Side-chain swaps in a nanobody against a Sphingobacteriaceae plasmid stabilization protein

A lysine projects from a helix of the target, a plasmid stabilization protein from Sphingobacteriaceae, beside a hydrophobic patch bordered by further basic residues. All structures and binding outcomes described here are computational predictions, and none has been measured.

Target: MDYGLYFLDEVKSDIREAKDLYKTQKPGLEKRFAQEIKKSILKLQNHPKSYEIRYKNIRSVFTEVFPYAIHFFIDDKLKQVVIIAILHQSRNQNINQDR

Starting nanobody: QVQLQESGGGLVMTGGSLRLSCAVSGRAFELYVIAWFRQAPGKEREFVSGMNLFDDSTYSADSVKDRFTISRDKTKNTVYLQMNSLKPEDTAVYYCAASDDFLLDRLSDEDDYDYWGQGTQVTVSS

Backbone model:
Amino acid sequence: MDYGLYFLDEVKSDIREAKDLYKTQKPGLEKRFAQEIKKSILKLQNHPKSYEIRYKNIRSVFTEVFPYAIHFFIDDKLKQVVIIAILHQSRNQNINQDR
Amino acid sequence: QVQLQESGGGLVMTGGSLRLSCAVSGRAFELYVIAWFRQAPGKEREFVSGMNLFDDSTYSADSVKDRFTISRDKTKNTVYLQMNSLKPEDTAVYYCAASDDFLLDRLSDEDDYDYWGQGTQVTVSS
């Protein structure tokens, strides 16, 4: 359980967009969203290879409370989990675009 | 969940410099907001400088923004506060604090911080 984390710059935008959406819906909901995303990332860091490959080398984990998926691949040489997208489930088919 | 350990405090003359360190133990270092607060005797604890480790954004109190710089070393899971041009009014116990809310907008509210270190004394003499 020594995998590092790396986030593509697009993920920072993904999360900011979701945060702004939830904050607009109800103040405080964005904090709950952040907590659930962090929980999911910590869980996948423990056993990243236990998540099935959905496309090429891309794996996904779905958050439990919010309808989001975290898409990632494993860089075994650098021992990193590379997060490439965090998207609402309705947008999952866009992950095939260059990221 | 996360533990914070400050170091680097001490006695320094007016005009001098110190660098404080906050070692952050735990997983997912990048998913925290880290901030420095300080408390002088008889005063309320006040915000000094903070950094969102997820997007690298920073914010510093107006009283220190031209003299203090917050930074981090990802390979050591450590956040630094470089304090230059120190003044006697900078004398305080400095605390490192962390928030689980890595999407936090306003870094200056101490109520948003869930984890606190024990503090390190900085004393600036004439």
């Amino acid at each position: 359980m020594d995998y590092g984390l790396y986030f593509l710059d697009e993920v920072k935008s993904d999360i900011r967009e979701a945060k702004d959406l939830y904050k607009t819906q109800k103040p405080g909901l964005e904090k709950r969203f952040a907590q659930e995303i962090k929980k999911s990332i910590l869980k996948l860091q423990n056993h990243p290879k236990s998540y099935e490959i959905r496309y090429k080398n891309i794996r996904s984990v779905f958050t439990e409370v919010f309808p989001y998926a975290i898409h990632f691949f494993i860089d075994d040489k650098l021992k990193q989990v590379v997060i490439i997208a965090i998207l609402h489930q309705s947008r999952n088919q866009n992950i095939n675009q260059d990221r | 969940q996360v533990q914070l350990q400050e170091s680097g405090g001490g006695l320094v003359m007016t005009g001098g410099s110190l660098r404080l360190s906050c070692a952050v133990s735990g997983r997912a270092f990048e998913l925290y907001v880290i901030a420095w607060f300080r408390q002088a005797p008889g005063k309320e604890r006040e915000f000094v400088s903070g950094m969102n480790l997820f997007d690298d954004s920073t914010y510093s109190a107006d009283s220190v923004k031209d003299r203090f710089t917050i930074s981090r070393d990802k390979t050591k899971n450590t956040v630094y506060l470089q304090m230059n041009s120190l003044k006697p009014e900078d004398t305080a116990v400095y605390y490192c604090a962390a928030s689980d809310d890595f999407l936090l907008d306003r870094l200056s509210d101490e109520d948003d911080y869930d984890y606190w270190g024990q503090g390190t004394q900085v004393t600036v003499s004439s």

Numbering runs sequentially along each chain, without an antibody scheme. The lysine is target Lys38, and the patch includes Phe7, Ile15, Ala34, Ile37 and Ile41. Every swap is in the binder, and each design is compared with its parent, the best sequence so far.

The first design combines Y32F in CDR1, where tyrosine rests on target Lys38, with F54S in CDR2, where phenylalanine covers target Phe7, Lys12 and Ile15. The calculation strongly disfavors it and finds no reliable binding mode. Serine probably leaves the hydrophobic surface uncovered, although the lost tyrosine hydroxyl may also matter.

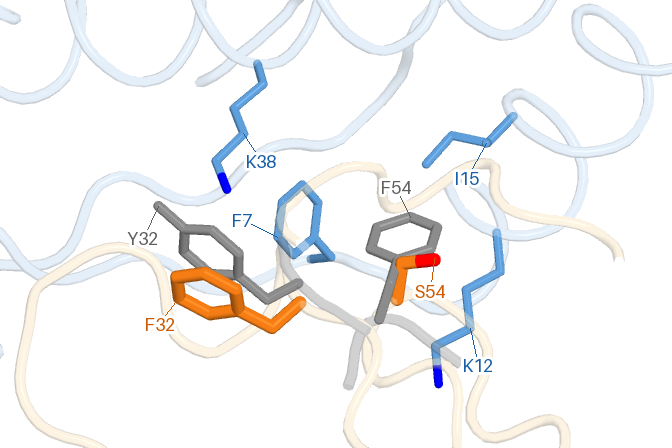
F54S and Y32F near target Phe7, Lys12, Ile15 and Lys38, with old side chains gray, new ones orange and target residues blue. Throughout, dashed lines are the polar contacts of just the one model drawn; the text counts only contacts that most of the models share.

Y32H alters the same Lys38 contact, alongside two CDR3 swaps: F102I, where the ring lies against target Ile15, Ala34, Ile37 and Lys38, and D105R, where aspartate pairs with target Lys19 and Lys23. Affinity is expected to fall sharply. No dependable complex emerges, plausibly because arginine repels the lysines and isoleucine fills less space.

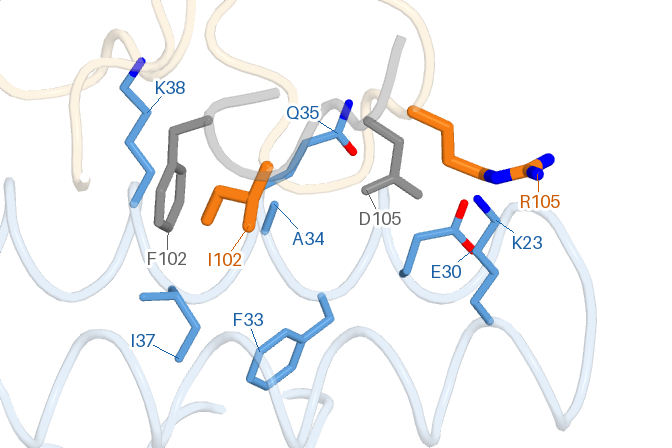
F102I and D105R, overlaid on the parent pose, near target Lys23, Ala34, Ile37 and Lys38.

E30D, L31E and Y32D all lie in CDR1. Binder Glu30 grazes target Leu5 and Phe7, while Leu31 contacts Phe7, Lys38 and Ile41, and Tyr32 contacts Lys38. Predicted affinity is essentially unchanged, and the parent stays. The nanobody docks differently, with Glu31 forming a salt bridge to target Lys38 and neither aspartate engaged. Charge pairing may offset the lost packing.

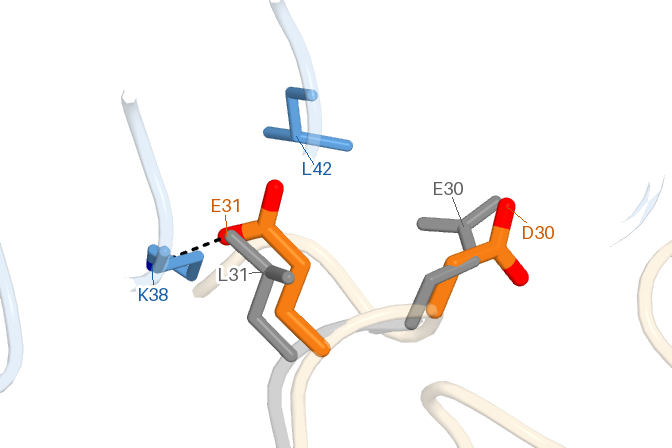
L31E and E30D near target Lys38 and Leu42, with the parent overlaid on the new pose.

L31V shortens that leucine, and L104T replaces a CDR3 residue with no lasting contact. This pair is heavily disfavored by the calculation, and its placement is uncertain. Valine may be too short to span target Phe7 and Ile41.

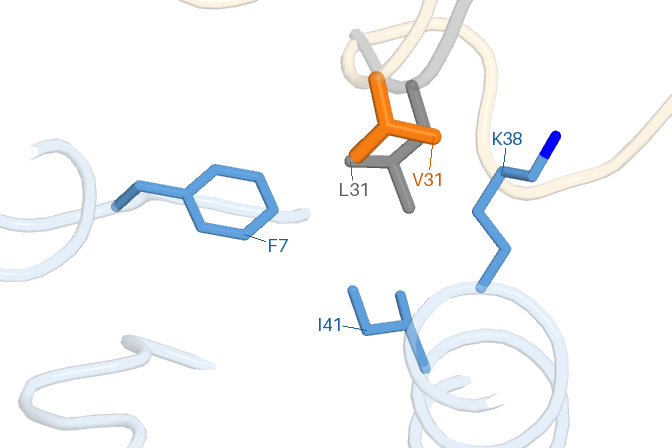
L31V near target Phe7, Lys38 and Ile41.

E30D trims the glutamate skimming target Leu5 and Phe7, while F102W enlarges the ring between target Ile15 and Lys38. Together they are expected to enhance affinity, and this design becomes the parent. Trp102 keeps the packing and adds a hydrogen bond to the backbone of target Ala34, and binder Phe54 reaches target Val11. Asp30 remains peripheral, so the indole, with its NH donor, is the likelier cause.

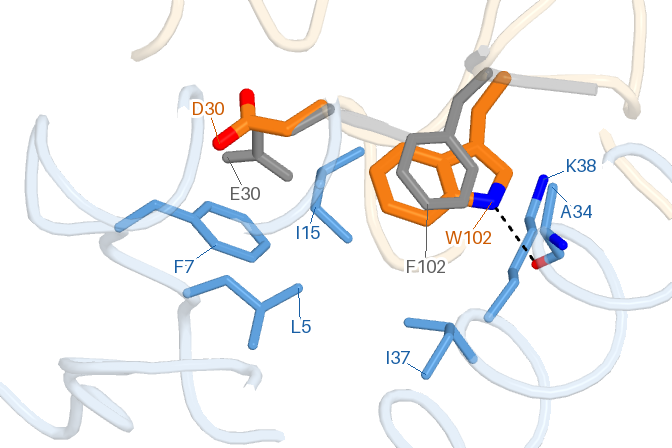
F102W and E30D near target Leu5, Phe7, Ile15, Ala34, Ile37 and Lys38.

L31I reshapes the side chain on target Phe7, Lys38 and Ile41, and D55I replaces a CDR2 aspartate that brushes target Lys12. A large reduction in affinity is expected. The model settles on no clear arrangement; branching near the backbone may fit poorly at position 31, though either swap could be responsible.

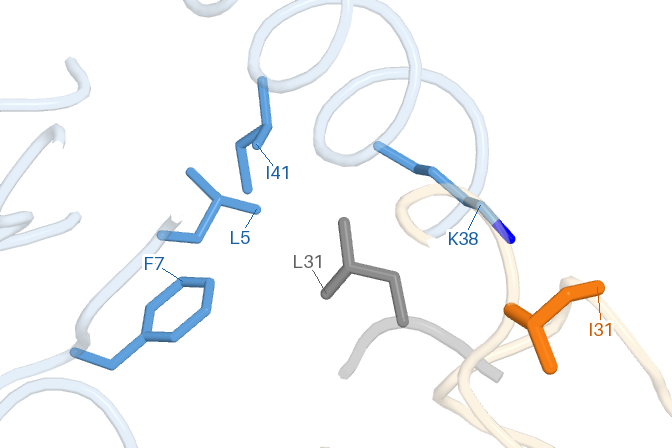
L31I, overlaid on the parent pose, near target Leu5, Phe7, Lys38 and Ile41.

D30S and Y32G remove marginal contacts, while W102P replaces the indole bonded to target Ala34. The calculation disfavors the combination. The binder shifts, its Arg27 loses target Asp2, and Pro102 meets target Ile15, Ile37 and Ile41. Proline offers less surface and no hydrogen-bond donor, which probably contributes.

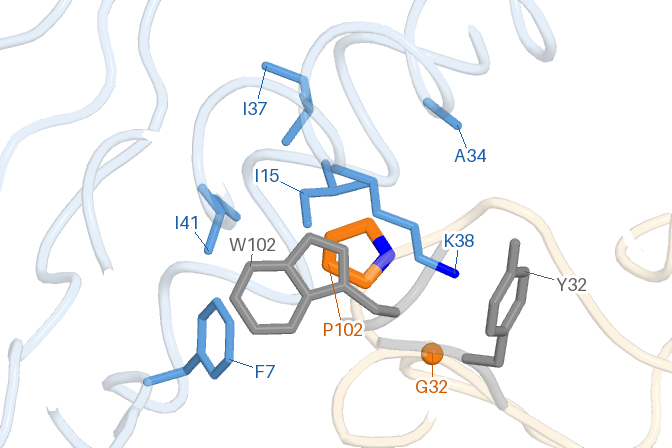
W102P and Y32G near target Ile15, Ile37, Lys38 and Ile41, with the parent overlaid on the new pose.

F54N replaces the ring on target Phe7, Val11, Lys12 and Ile15, together with D55S and L104S, whose old residues just reach target Lys12 and Lys31, respectively. This design is expected to reduce affinity greatly. Asn54 retains only a backbone hydrogen bond with target Lys12, and binder Asp105 loses its salt bridges. A small polar residue again seems a poor cover for this surface.

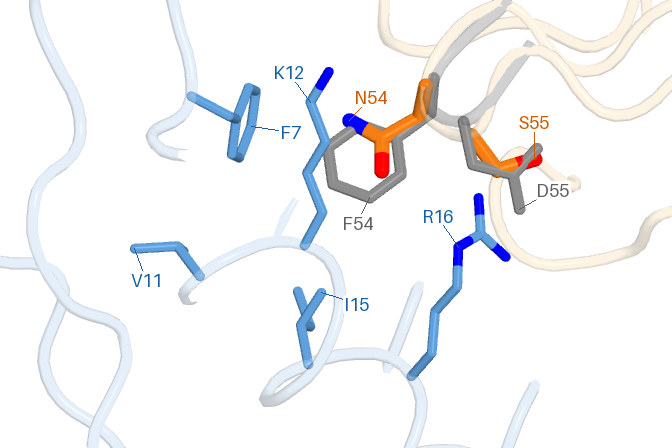
F54N and D55S near target Phe7, Val11, Lys12, Ile15 and Arg16.

A28N extends a CDR1 alanine lying loosely by target Leu5, Leu42 and Gln45. With it come D55P, at the light Lys12 contact, and S57T, at an unengaged CDR2 position. The set is favored by the calculation and carried forward. Asn28 packs against target Leu5 and hydrogen-bonds to Gln45. Pro55 nestles against target Lys12 and Arg16, with a backbone hydrogen bond to the latter, while Thr57 only grazes Arg16. Tighter edges probably help, but no swap is isolated.

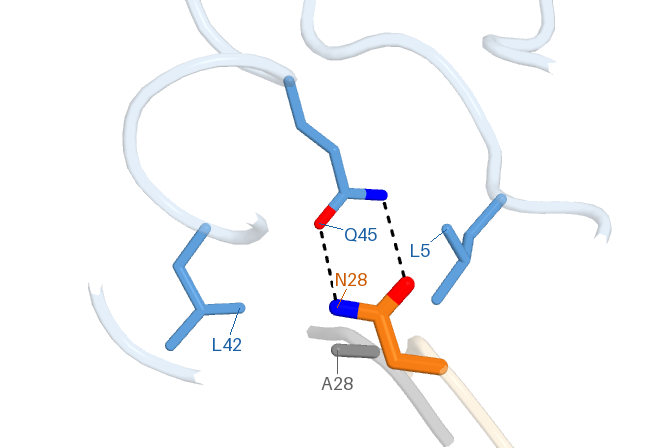
A28N near target Leu5, Leu42 and Gln45.

W102F restores the smaller ring at the Ala34 contact, and L103G removes a side chain lying on target Ile15, Lys19 and Ala34. Expected affinity drops steeply. In a shifted pose, Phe102 keeps the packing but lacks the hydrogen bond, and Gly103 hardly reaches target Lys19. Since phenylalanine served in the starting design, the missing leucine may account for much of the loss.

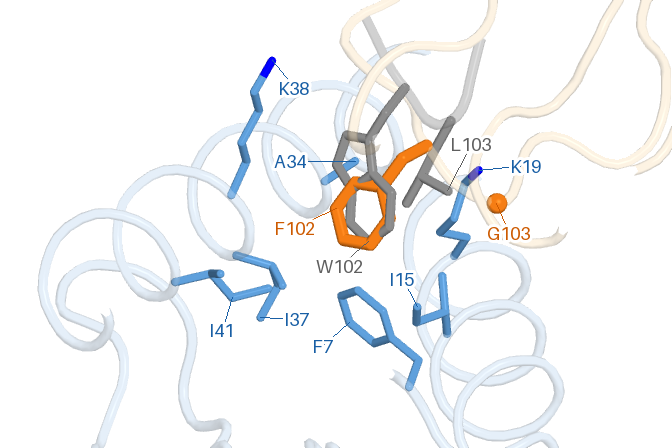
W102F and L103G near target Phe7, Ile15, Lys19, Ala34 and Lys38.

P55Q, D100Q and W102I replace, respectively, the proline on target Lys12 and Arg16, the CDR3 aspartate paired with Lys38, and the central indole. The calculation strongly disfavors them. All three new residues make only glancing contact, suggesting losses of both fit and charge pairing.

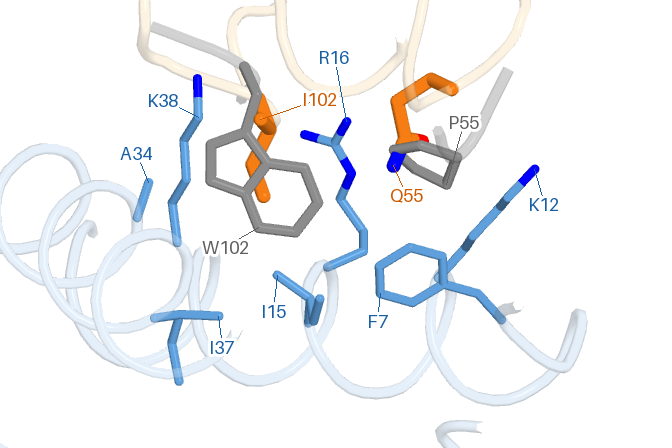
W102I and P55Q near target Lys12, Ile15, Arg16, Ala34 and Lys38.

R27P removes a CDR1 arginine touching target Asp2 and Tyr3, L103V shortens the leucine on Ile15, Lys19 and Ala34, and D105E lengthens the partner of Lys19 and Lys23. These swaps are expected to reduce affinity substantially. Pro27 disengages, Val103 loses target Ala34, and Glu105 forms neither salt bridge. Charge alone appears insufficient without suitable geometry.

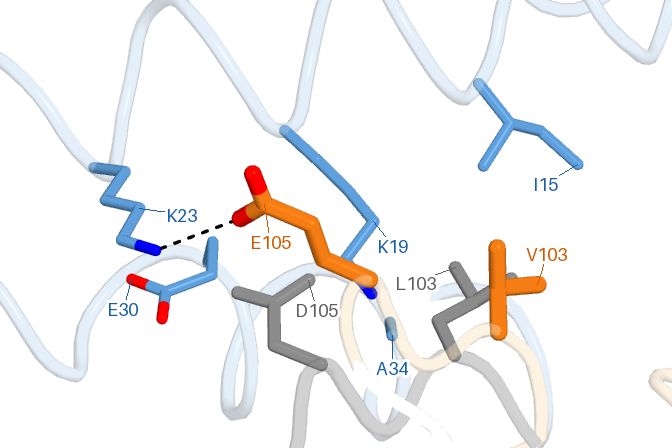
L103V and D105E near target Ile15, Lys19, Lys23, Glu30 and Ala34.

N28D changes the partner of target Gln45, while D56Y in CDR2 and D105N neutralize aspartates paired with target Lys12 and with Lys19 and Lys23, respectively. The result is strongly disfavored by the calculation. Asp28 pairs with target Lys38, Tyr56 finds no steady partner, and Asn105 keeps only a hydrogen bond to Lys19. The new ion pair apparently cannot repay those lost.

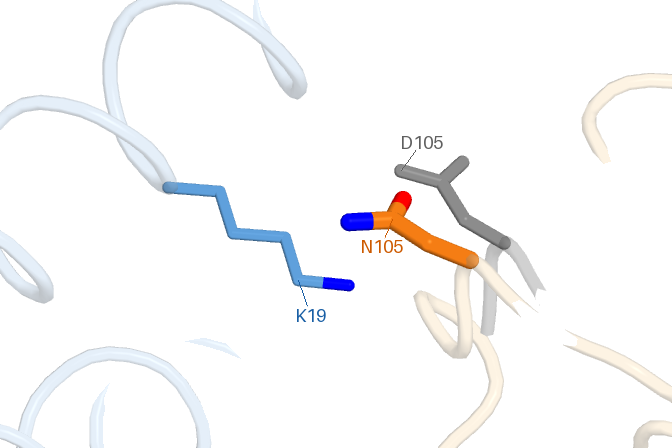
D105N near target Lys19, with the parent overlaid on the new pose.

V33T adds a hydroxyl to a CDR1 residue with no persistent target contact. It is expected to enhance affinity and is retained. Thr33 also stays off the target. Binder Phe54 gains packing on Ile15 and Asp56 pairs with Arg16, while Asp100 and Asp101 lose salt bridges to target Lys38 and Lys31. The contacts do not clearly explain the gain, which may arise from loop positioning.

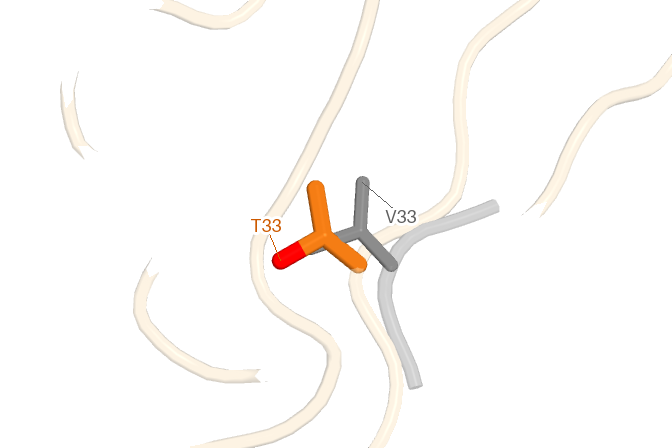
V33T, with no target residue close enough to draw.

L31I returns at the contact with target Leu5, Phe7, Lys38 and Ile41, joined by L104H, where leucine skims Lys19, and D105P, at the Lys19 and Lys23 salt bridges. A severe loss of affinity is expected. No credible docking results, perhaps because proline removes the charge and constrains CDR3 while isoleucine fits poorly.

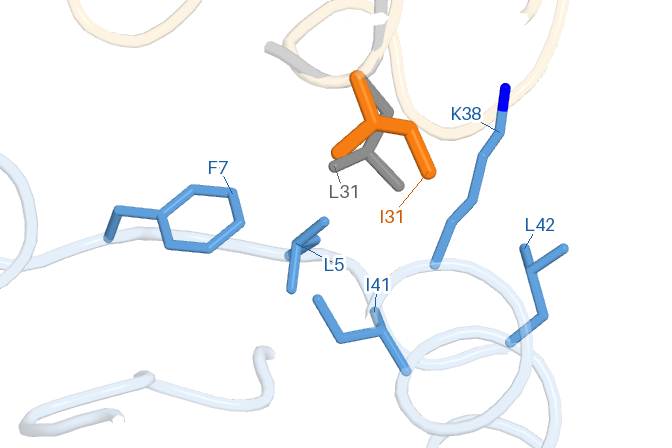
L31I near target Leu5, Phe7, Lys38, Ile41 and Leu42.

F54H alone alters the ring covering target Phe7, Val11, Lys12 and Ile15. The calculation disfavors it by a wide margin. His54 moves to target Lys19, and binder Pro55 and Asp56 lose contacts. This position seems to need hydrophobicity as well as a ring.

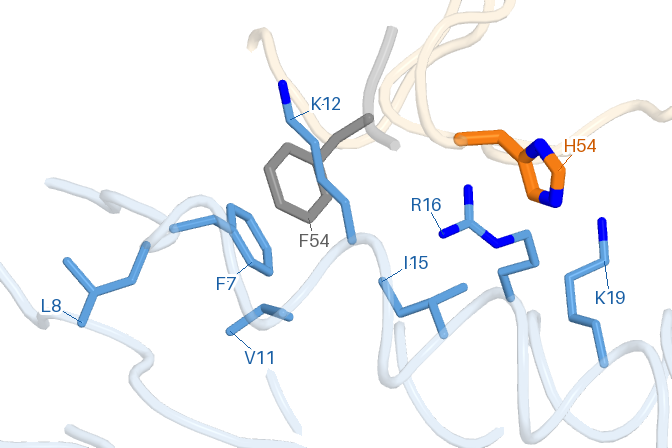
F54H near target Phe7, Val11, Lys12, Ile15 and Lys19.

The best design carries A28N, E30D, V33T, D55P, S57T and F102W. It has a confidently modelled interface and is strongly favored over the start by the calculation.

Final nanobody: QVQLQESGGGLVMTGGSLRLSCAVSGRNFDLYTIAWFRQAPGKEREFVSGMNLFPDTTYSADSVKDRFTISRDKTKNTVYLQMNSLKPEDTAVYYCAASDDWLLDRLSDEDDYDYWGQGTQVTVSS

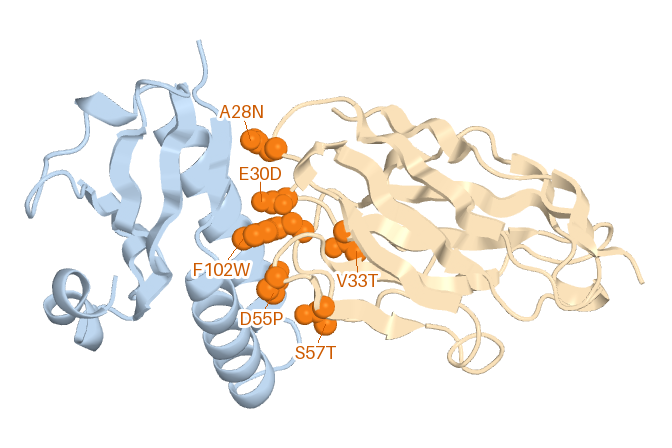
The final complex, with the target pale blue, the binder pale orange and side chains that differ from the start as orange spheres.

The predictions favor a hydrophobic core made of binder Leu31 against target Phe7 and Ile41, Phe54 over Val11 and Ile15, Trp102 bonded to Ala34, and Leu103 beside it. Around this core they favor binder aspartates at 56 and 105 facing the target's basic residues, Asn28 reaching Gln45, Pro55 against Arg16, and threonine at 33. They argue against polar residues at 54, smaller ones at 102 or 103, valine or isoleucine at 31, and replacing Asp105. Glutamate at 31 is tolerated in a different pose. Only V33T and F54H are tested alone, so the other preferences are inferred from combined swaps.